# Side-chain requirements at a helical, largely nonpolar site on a DUF3572 domain protein

The target was a DUF3572 domain-containing protein from Alphaproteobacteria, a member of a family named for its unknown function. The site is built mainly from helices, and much of its surface is small or nonpolar: glycine, alanine, proline, leucine and isoleucine. Such a surface offers few side chains to grip. A binder must fit closely against it while also satisfying the scattered polar and charged groups, among them a glutamine, a serine, a glutamate and an arginine. The binder was a nanobody, a single antibody domain that reaches its target through three loops (CDR1 to CDR3) and, here, part of its framework.

No laboratory affinity measurement supports the outcomes below; like the structures, they are computed predictions.

Target sequence: MTRSVETPPGGAAHGLAIQGLSFIAEDMDRLGQFLALSGFGPAELRARAGDPAFLGGVLDFLLSDEALVVAFADWAAVDPASVLALRQKLPGGSIE

Starting nanobody sequence: EVQLVESGGGLVQAGGSLRLSCVASGITVSKATIAWYRQPPGNERDWVATIDRVLGVEADSVKGRFTVSRDNAKNTLYLQMNSLEPEDTATYYCWDDNNEIWGQGTLVTVSS

Predicted complex (target, then binder):
């Protein structure tokens, strides 16, 4: 069996963050909270979705509330612990 | 076994277009989170685009010139590349987030 010979830098992190944005966008209350905290308007979300630093902010929002990040992880079928780990692969991580 | 097979690369003049394909087996593309990355010569792999069940997002670096899409009947992911520039020269890879699997890559060379 040939396994992957390299771990891609942030390979899963962009995808997880996009799923995070999808999760937020599907619920008007989550979307409203995200827009309020980020200070962005709805059009700015679309324009910024291609920016890895913005995507890091999406995961930061989800991680700010334990219930929220658990709900997201269930929605995405991922381990909640991996959300924090992958956040570190996007710009603005590893501040400590 | 999950496999991703890229195709559609080649030599193209600046300003031209190409469409890359990523044929998946062992997963259902309509339910997956799959991305395109590219590796310019001598550089690390850069994120290009991601598609999940809800959204398709292209990185700012490709400035609306590239579009990610899929054909669920063919279980295939596409990357439409327009207005190609020499800086787009790279090997393009398909990446499946859930299984952490790369395809073999397809080379795109953009000449001036």
């Amino acid at each position: 069996m040939t396994r992957s010979v390299e771990t891609p830098p942030g390979g899963a992190a962009h995808g997880l963050a996009i799923q995070g944005l999808s999760f937020i966008a599907e619920d008007m209350d989550r979307l409203g909270q995200f827009l309020a905290l980020s200070g962005f308007g709805p059009a700015e979300l679309r324009a910024r979705a291609g920016d890895p630093a913005f995507l890091g902010g999406v995961l930061d929002f989800l991680l700010s509330d334990e219930a929220l990040v658990v709900a997201f992880a269930d929605w995405a079928a991922v381990d909640p612990a991996s959300v924090l780990a992958l956040r570190q692969k996007l710009p603005g991580g590893s501040i400590e | 076994e999950v496999q991703l097979v890229e195709s559609g690369g080649g030599l193209v003049q600046a300003g031209g277009s190409l469409r890359l394909s990523c044929v998946a087996s062992g997963i259902t593309v309509s339910k997956a989170t799959i991305a395109w990355y590219r590796q310019p010569p001598g550089n690390e792999r850069d994120w290009v685009a991601t598609i999940d069940r809800v959204l398709g997002v292209e990185a700012d670096s490709v400035k609306g010139r590239f579009t990610v899409s899929r054909d669920n009947a063919k279980n295939t992911l596409y990357l439409q590349m327009n207005s190609l520039e020499p800086e787009d020269t790279a090997t393009y890879y398909c990446w499946d987030d859930n299984n952490e699997i790369w395809g073999q890559g397809t080379l795109v060379t953009v000449s001036s």

Residues are numbered sequentially along each chain, so nanobody positions may differ from those in standard antibody schemes.

In the starting model, CDR2 did much of the work. The binder's Thr50 and Val57 lay against the target's Ile18, Val54 against Ser22 and Glu26, and Leu55 against Leu21, while Asp52 hydrogen-bonded to Ser22. Thr33 in CDR1 touched Gln19. The framework added Tyr37 at Gly11, Trp47 at His14, Gly50 and Leu55, and Trp102 at Pro8.

## T33I/D52E in CDR1 and CDR2

The candidate carrying T33I/D52E was inferior by the score, and the starting design was retained. In that design, the binder's Thr33 touched the target's Gln19 and Asp52 hydrogen-bonded to Ser22. The new complex was not modelled with confidence, so the fate of these contacts is unknown. Glutamate keeps the charge of aspartate but is longer, which may have suited the space near Ser22 less well; the contribution of Ile33 cannot be separated.

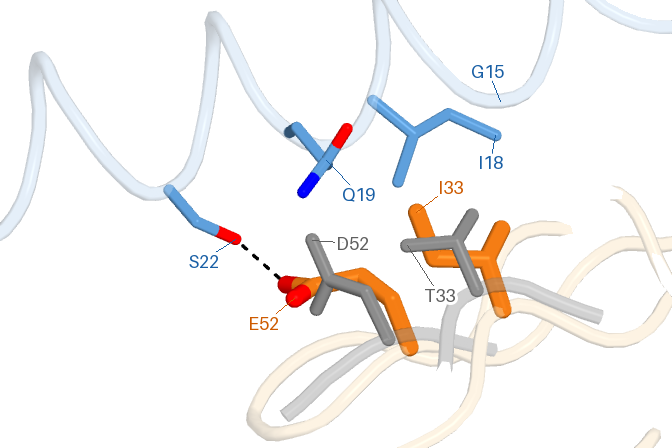
Close-up of T33I/D52E near target residues Gly15, Ile18, Gln19 and Ser22, with the old side chains in gray, the new ones in orange and the target's residues in blue. In every panel, a dashed line is a polar contact in that particular model; the text goes by what most predictions agree on, which may be fewer bonds.

## T33H/V54H in CDR1 and CDR2

T33H/V54H placed a histidine in each of two loops, and the resulting candidate was predicted to weaken binding greatly. The starting design remained the reference. Its Val54 had rested on the target's Ser22 and Glu26, and its Thr33 on Gln19. No reliable arrangement emerged for the double histidine version. One plausible reason is that two bulkier, more polar rings fitted poorly where compact side chains had been, though the pair was not tested separately.

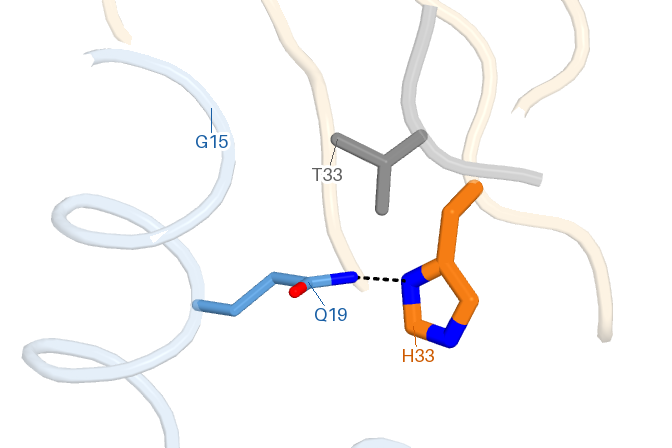
Close-up of T33H near target residues Gly15 and Gln19.

## T33V/V54I/A59H in CDR1 and CDR2

With T33V/V54I/A59H, the candidate was superior by the score and became the best design so far. Val33 still touched the target's Gln19, and Ile54 kept the contacts with Ser22 and Glu26. The clearest gain was at position 59, where alanine had only grazed Gly50 and histidine now lay against Pro52. Tyr37 lost its packing on Gly11. The added side-chain surface of Ile54 and His59 may have helped, but the three substitutions arrived together and none can be credited alone.

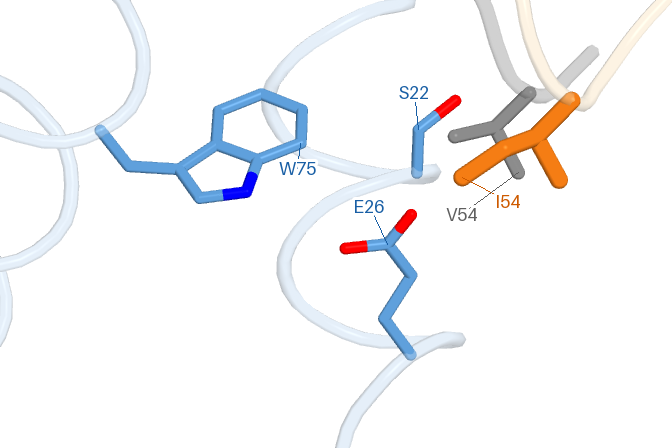
Close-up of V54I near target residues Ser22, Glu26 and Trp75.

## K31T/D97Q in CDR1 and CDR3

K31T/D97Q removed one charge from each of two loops. The candidate was predicted to strengthen binding, and both substitutions were carried forward. Residue 31 had no lasting contact with the target before or after. At position 97, aspartate had touched Ala12; glutamine instead lay against Gly15 and hydrogen-bonded to the target's Gln19. The binder's Trp95 also gained contact with Ala12. An uncharged amide probably suits this mostly neutral patch better than a carboxylate, although the effect of K31T was not isolated.

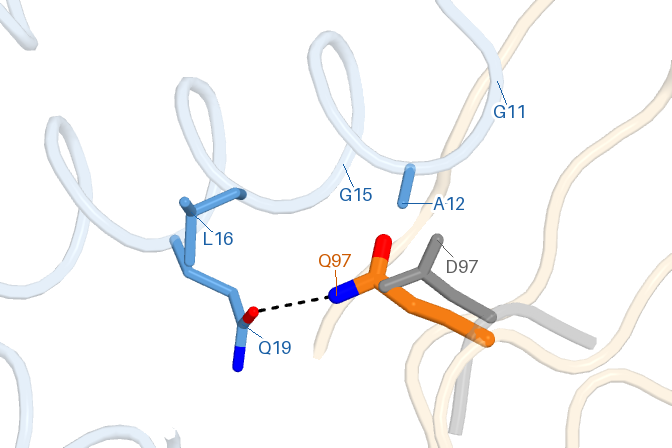
Close-up of D97Q near target residues Gly11, Ala12, Gly15, Leu16 and Gln19.

## I54A/L55M in CDR2

I54A/L55M altered two neighbouring nonpolar residues, and by the score this candidate was inferior to the best design so far, which stood. Ile54 had packed against the target's Ser22 and Glu26; Ala54 made only slight contact with Ser22 and Arg46. Met55 held on to Leu21 and added Ser22 and Arg46, yet these additions did not bring a better score. The framework residue Glu44 also lost its contact with Pro9. The smaller surface of alanine is a likely contributor.

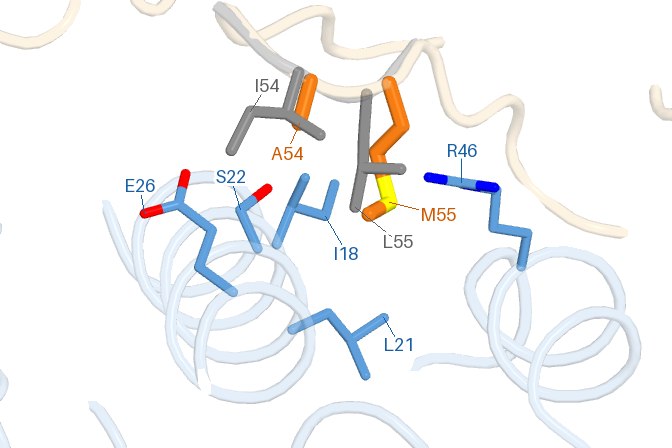
Close-up of I54A/L55M near target residues Ile18, Leu21, Ser22, Glu26 and Arg46.

## T50S/R53P in CDR2

The T50S/R53P candidate was predicted to weaken binding, so neither substitution was kept. In the best design so far, Arg53 formed a salt bridge with the target's Glu26, which proline could not replace. Thr50 had packed on Ile18, whereas Ser50 only brushed His14, Gly15 and Ile18. New contacts from Val33 to Gly15 and from Leu55 to Ile18 did not offset the change, and Trp47 and Glu44 each lost a contact. Loss of the opposite-charge pairing offers a reasonable, but unisolated, explanation.

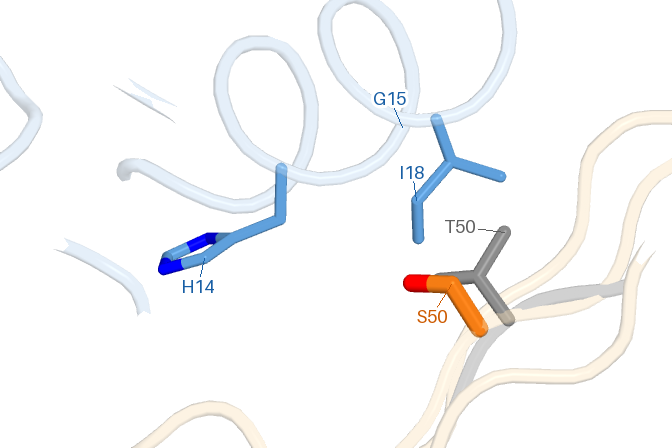
Close-up of T50S near target residues His14, Gly15 and Ile18.

## I54G/V57R in CDR2

I54G/V57R produced a candidate far inferior by the score, leaving the best design so far unchanged. Before substitution, the binder's Ile54 lay on the target's Ser22 and Glu26, and Val57 on Ile18 and Ala49. The model gave no trustworthy placement for the new version. Glycine removes the side chain at 54, and arginine brings a long, charged one to a spot where valine had met nonpolar residues; either could have contributed.

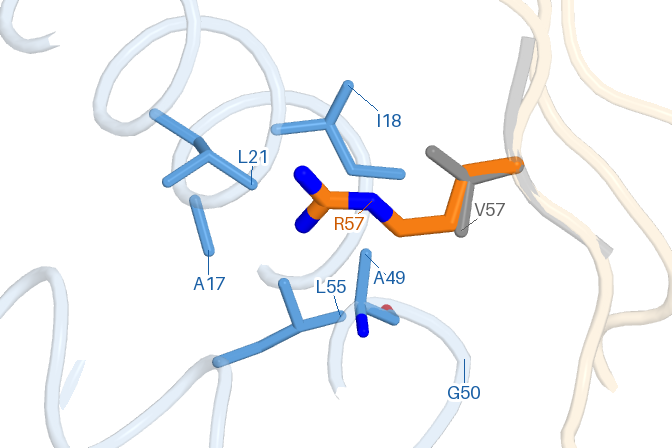
Close-up of V57R, laid onto the earlier design's pose, near target residues Ala17, Ile18, Leu21, Ala49, Gly50 and Leu55.

## E58Q/W95I in CDR2 and CDR3

For E58Q/W95I, the candidate was predicted to bind much more weakly than the best design so far and was set aside. The binder shifted on the target. Trp95 had covered Ala12, but Ile95 made no lasting contact. Residue 58 was marginal in both versions, near Gly50 as glutamate and near Arg46 as glutamine. Tyr37 moved to Gly10, gaining a hydrogen bond to its backbone, while contacts with Pro8, Pro9 and Leu55 disappeared. Loss of the broad aromatic surface at 95 may have mattered.

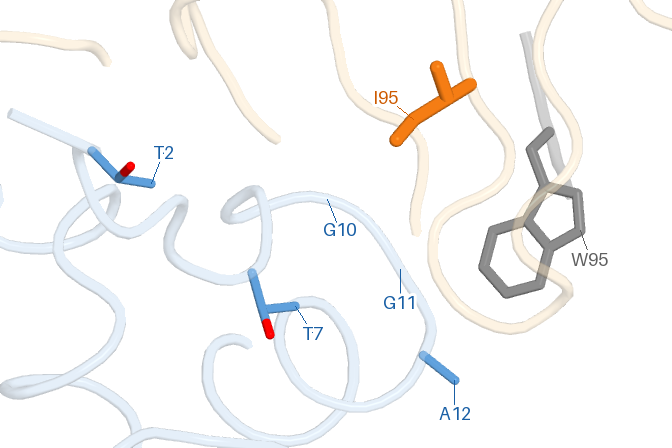
Close-up of W95I near target residues Thr2, Thr7, Gly10, Gly11 and Ala12.

## R53G/L55F in CDR2

R53G/L55F yielded a candidate that was inferior by a wide margin, and its substitutions were dropped. The best design so far had paired Arg53 with the target's Glu26 and set Leu55 against Leu21. No dependable pose was obtained for the replacement, so its actual contacts remain unknown. Glycine cannot supply the positive charge that had faced Glu26, which is one likely cost; the effect of the larger, aromatic Phe55 remains entangled with it.

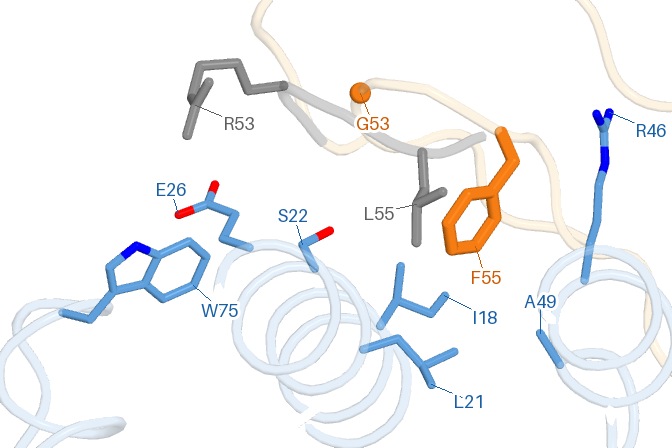
Close-up of R53G/L55F near target residues Ile18, Leu21, Ser22, Glu26, Arg46, Ala49 and Trp75.

## H59Y/W95L/I101Y in CDR2 and CDR3

The H59Y/W95L/I101Y candidate was predicted to weaken binding severely, and the best design so far was retained. Tyr59 preserved the contact with the target's Pro52, and residue 101 had no lasting target contact in either form. Leu95, however, did not recover the contact that Trp95 had made with Ala12. Tyr37 and Glu44 also lost their contacts with Pro8 and Pro9, while Val33 gained Gly15. The smaller, non-aromatic side chain at 95 is a plausible factor, not a proven one.

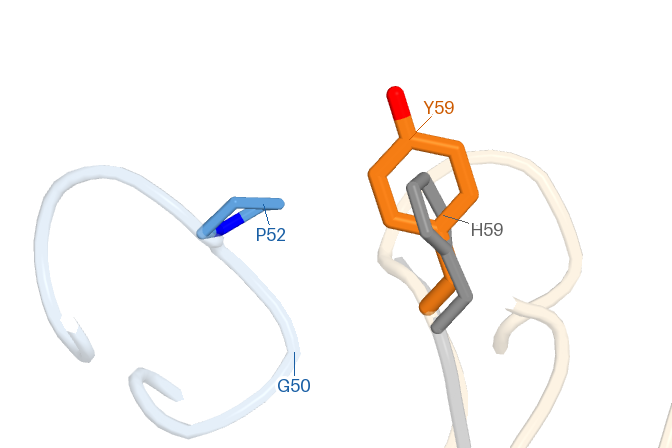
Close-up of H59Y near target residues Gly50 and Pro52.

## D52N/V57E in CDR2

D52N/V57E gave a candidate that was far inferior by the score, so Asp52 and Val57 stayed. Asp52 had hydrogen-bonded to the target's Ser22, and Val57 had packed on Ile18 and Ala49. The altered complex could not be positioned reliably. Placing a negative charge at 57, against a nonpolar part of the target, was probably unfavourable. Asparagine at 52 removed a charge while remaining polar, but its separate effect is unknown.

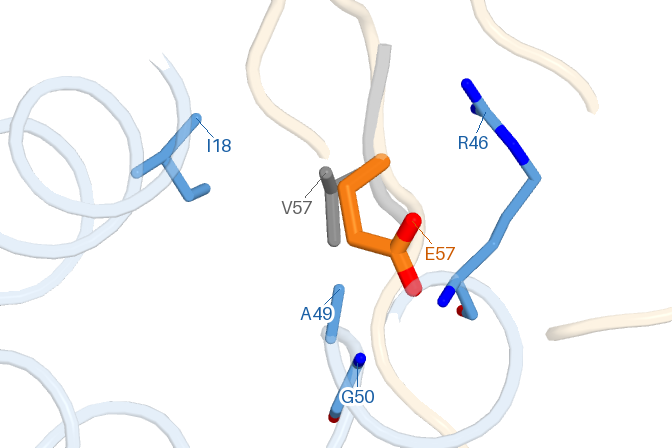
Close-up of V57E, laid onto the earlier design's pose, near target residues Ile18, Arg46, Ala49 and Gly50.

## V33T/G56A in CDR1 and CDR2

V33T/G56A restored threonine at position 33 and added a methyl group at 56. This candidate was superior by the score and replaced the best design so far. Thr33 kept its contact with the target's Gln19 and added a hydrogen bond to it, a polar match that valine's side chain cannot make. Residue 56 stayed at the margin near Arg46. In CDR3, Gln97 exchanged its bond with Gln19 for one to the backbone of Ala12, while Asn98 gained bonds to Gln19 and the backbone of Ala76. The gain cannot be assigned to either substitution alone.

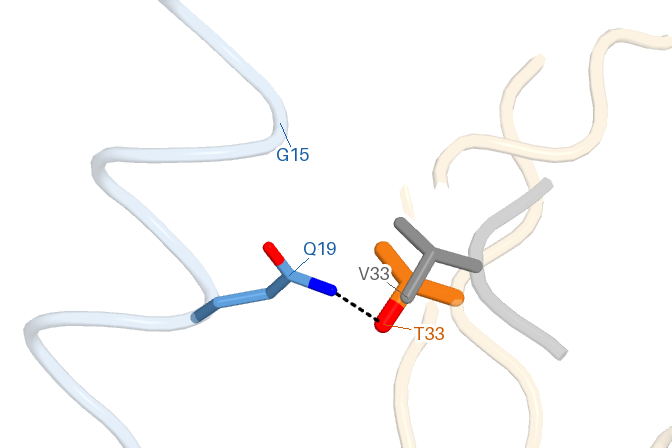
Close-up of V33T near target residues Gly15 and Gln19.

## R53M/V57Y in CDR2

With R53M/V57Y, the candidate was predicted to weaken binding strongly, and neither substitution was adopted. Arg53 had formed a salt bridge with the target's Glu26; Val57 had nestled against Ile18 and Ala49. The modelled placement was too uncertain to show what replaced them. Methionine is uncharged and cannot restore the ionic pairing, which may explain part of the loss, while the much larger Tyr57 could also have contributed.

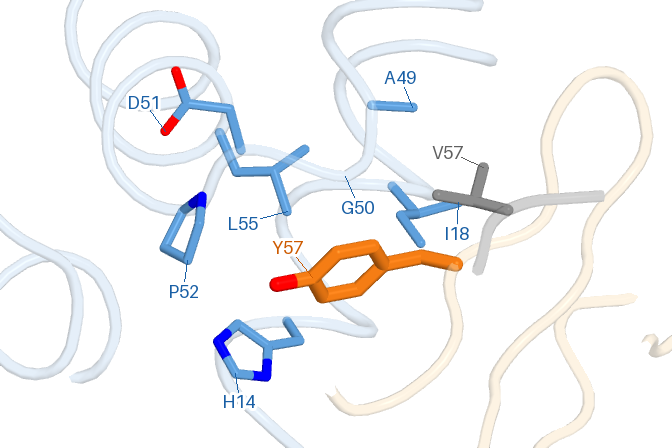
Close-up of V57Y near target residues His14, Ile18, Ala49, Gly50, Asp51, Pro52 and Leu55.

## I34L/I54L in CDR1 and CDR2

I34L/I54L exchanged two isoleucines for their isomer leucine. The candidate was predicted to strengthen binding and became the best design so far, with both leucines carried forward. Leu54 touched the same target residues as Ile54, Ser22 and Glu26, and residue 34 had no lasting contact with the target in either form. The contacts therefore do not explain the improvement. A subtle difference in side-chain shape is possible, but the two substitutions were not separated.

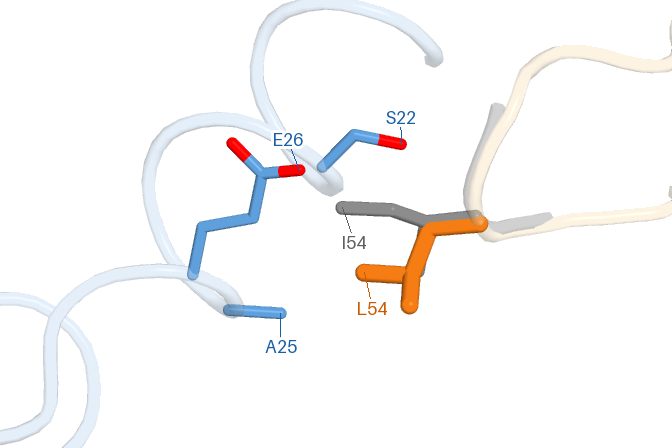
Close-up of I54L near target residues Ser22, Ala25 and Glu26.

## T33M/T50Y in CDR1 and CDR2

The candidate with T33M/T50Y was greatly inferior by the score, and both threonines were kept. Thr33 had both touched and hydrogen-bonded to the target's Gln19, while Thr50 had packed on Ile18. The new complex lacked a believable pose. Both replacements are larger than threonine, so crowding is a reasonable inference, and methionine also gives up the hydroxyl group at 33. Which substitution did more harm cannot be told.

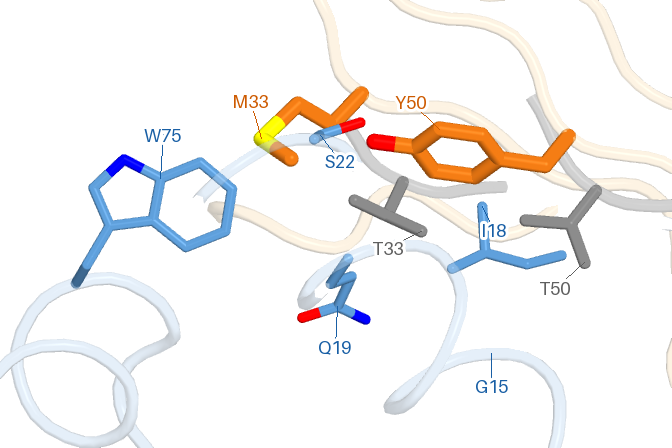
Close-up of T33M/T50Y near target residues Gly15, Ile18, Gln19, Ser22 and Trp75.

## Q97E/N98G in CDR3

Q97E/N98G changed two adjacent CDR3 residues, and the candidate was predicted to weaken binding by a large margin. The best design so far was unchanged. Glu97 still lay against the target's Gly15 but lost the packing on Ala12 and the hydrogen bond to its backbone. Gly98 made no lasting contact, where Asn98 had bonded to Gln19 and the backbone of Ala76. Losing these polar links probably hurt, although the share due to each position is unresolved.

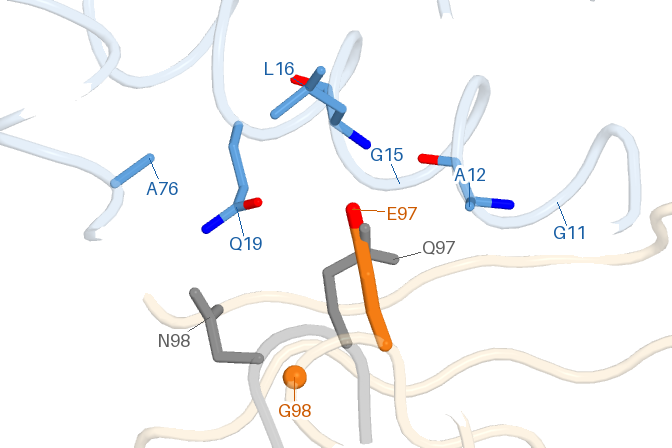
Close-up of Q97E/N98G near target residues Gly11, Ala12, Gly15, Leu16, Gln19 and Ala76.

## D52L/L55Y in CDR2

D52L/L55Y resulted in a candidate far inferior by the score, and it was not carried forward. Leu52 packed on the target's Ile18 and Gln19 but gave up Asp52's hydrogen bond to Ser22. Tyr55 moved to Arg46, abandoning the contacts Leu55 had made with Ile18, Leu21 and Ser22. Trp95 and Tyr37 gained hydrogen bonds, to the backbone of Gly11 and to His14, yet Thr33, Leu54 and Gln97 each lost a contact. Disruption of the matched polar and nonpolar contacts is the likeliest reading.

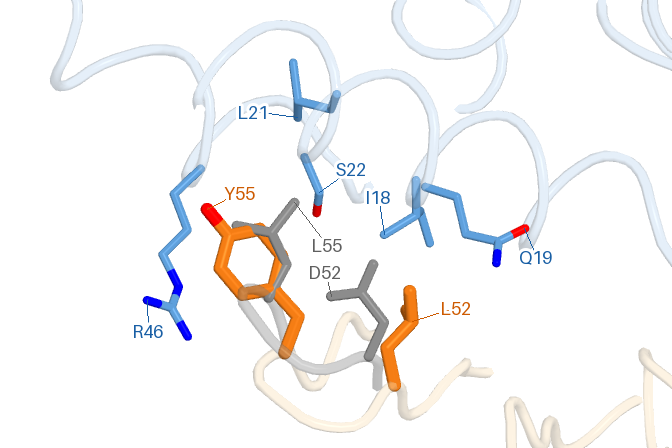
Close-up of D52L/L55Y near target residues Ile18, Gln19, Leu21, Ser22 and Arg46.

## The overall best design

The I34L/I54L candidate remained the best overall and was far superior to the starting design by the score. Relative to the start, it carried K31T, I34L, V54L, G56A, A59H and D97Q; position 33 had returned to threonine.

Final nanobody sequence: EVQLVESGGGLVQAGGSLRLSCVASGITVSTATLAWYRQPPGNERDWVATIDRLLAVEHDSVKGRFTVSRDNAKNTLYLQMNSLEPEDTATYYCWDQNNEIWGQGTLVTVSS

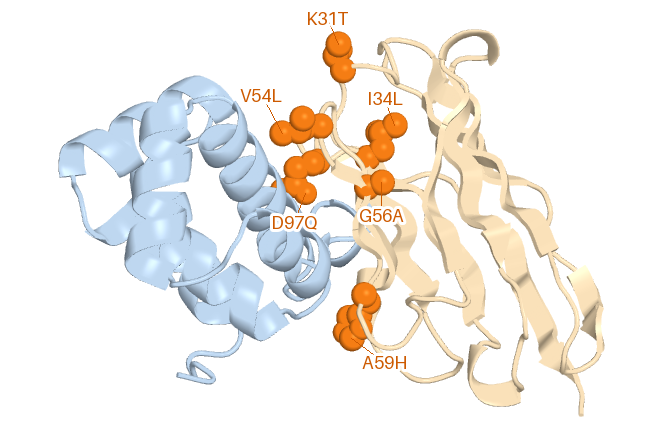
The whole final complex, with the target in pale blue, the binder in pale orange and the side chains that differ from the start as orange spheres.

## What this target wants from a binder

The predictions favor a CDR2 that combines compact nonpolar side chains with two well-placed charges. Position 54 favored valine, isoleucine or leucine against the target's Ser22 and Glu26; histidine, alanine and glycine appeared only in inferior candidates. Leucine at 55 and valine at 57 served the nonpolar surface around Ile18, Leu21 and Ala49. Methionine, phenylalanine and tyrosine at 55 did not improve on leucine, nor did arginine, glutamate or tyrosine at 57. Asp52, facing Ser22, and Arg53, facing Glu26, were best left in place. Thr50 outlasted both serine and tyrosine.

In CDR1, threonine at 33 could both touch and hydrogen-bond to Gln19. Valine was tolerated in an improved design, while isoleucine, histidine and methionine fared poorly in combination. In CDR3, the predictions favored Trp95 near Ala12, neutral Gln97 near Ala12 and Gly15, and Asn98 for polar links to Gln19 and the backbone of Ala76. His59 offered contact with Pro52, but tyrosine kept that contact too, so its advantage is unproven.

The framework contacts from Tyr37, Trp47 and Trp102 were present at the start and the end but were never tested by substitution. The patterns advise against placing charge at 57, removing it at 53, or trimming side chains at 54 and 95. These remain cautious lessons, because every candidate combined at least two substitutions and no single effect was isolated.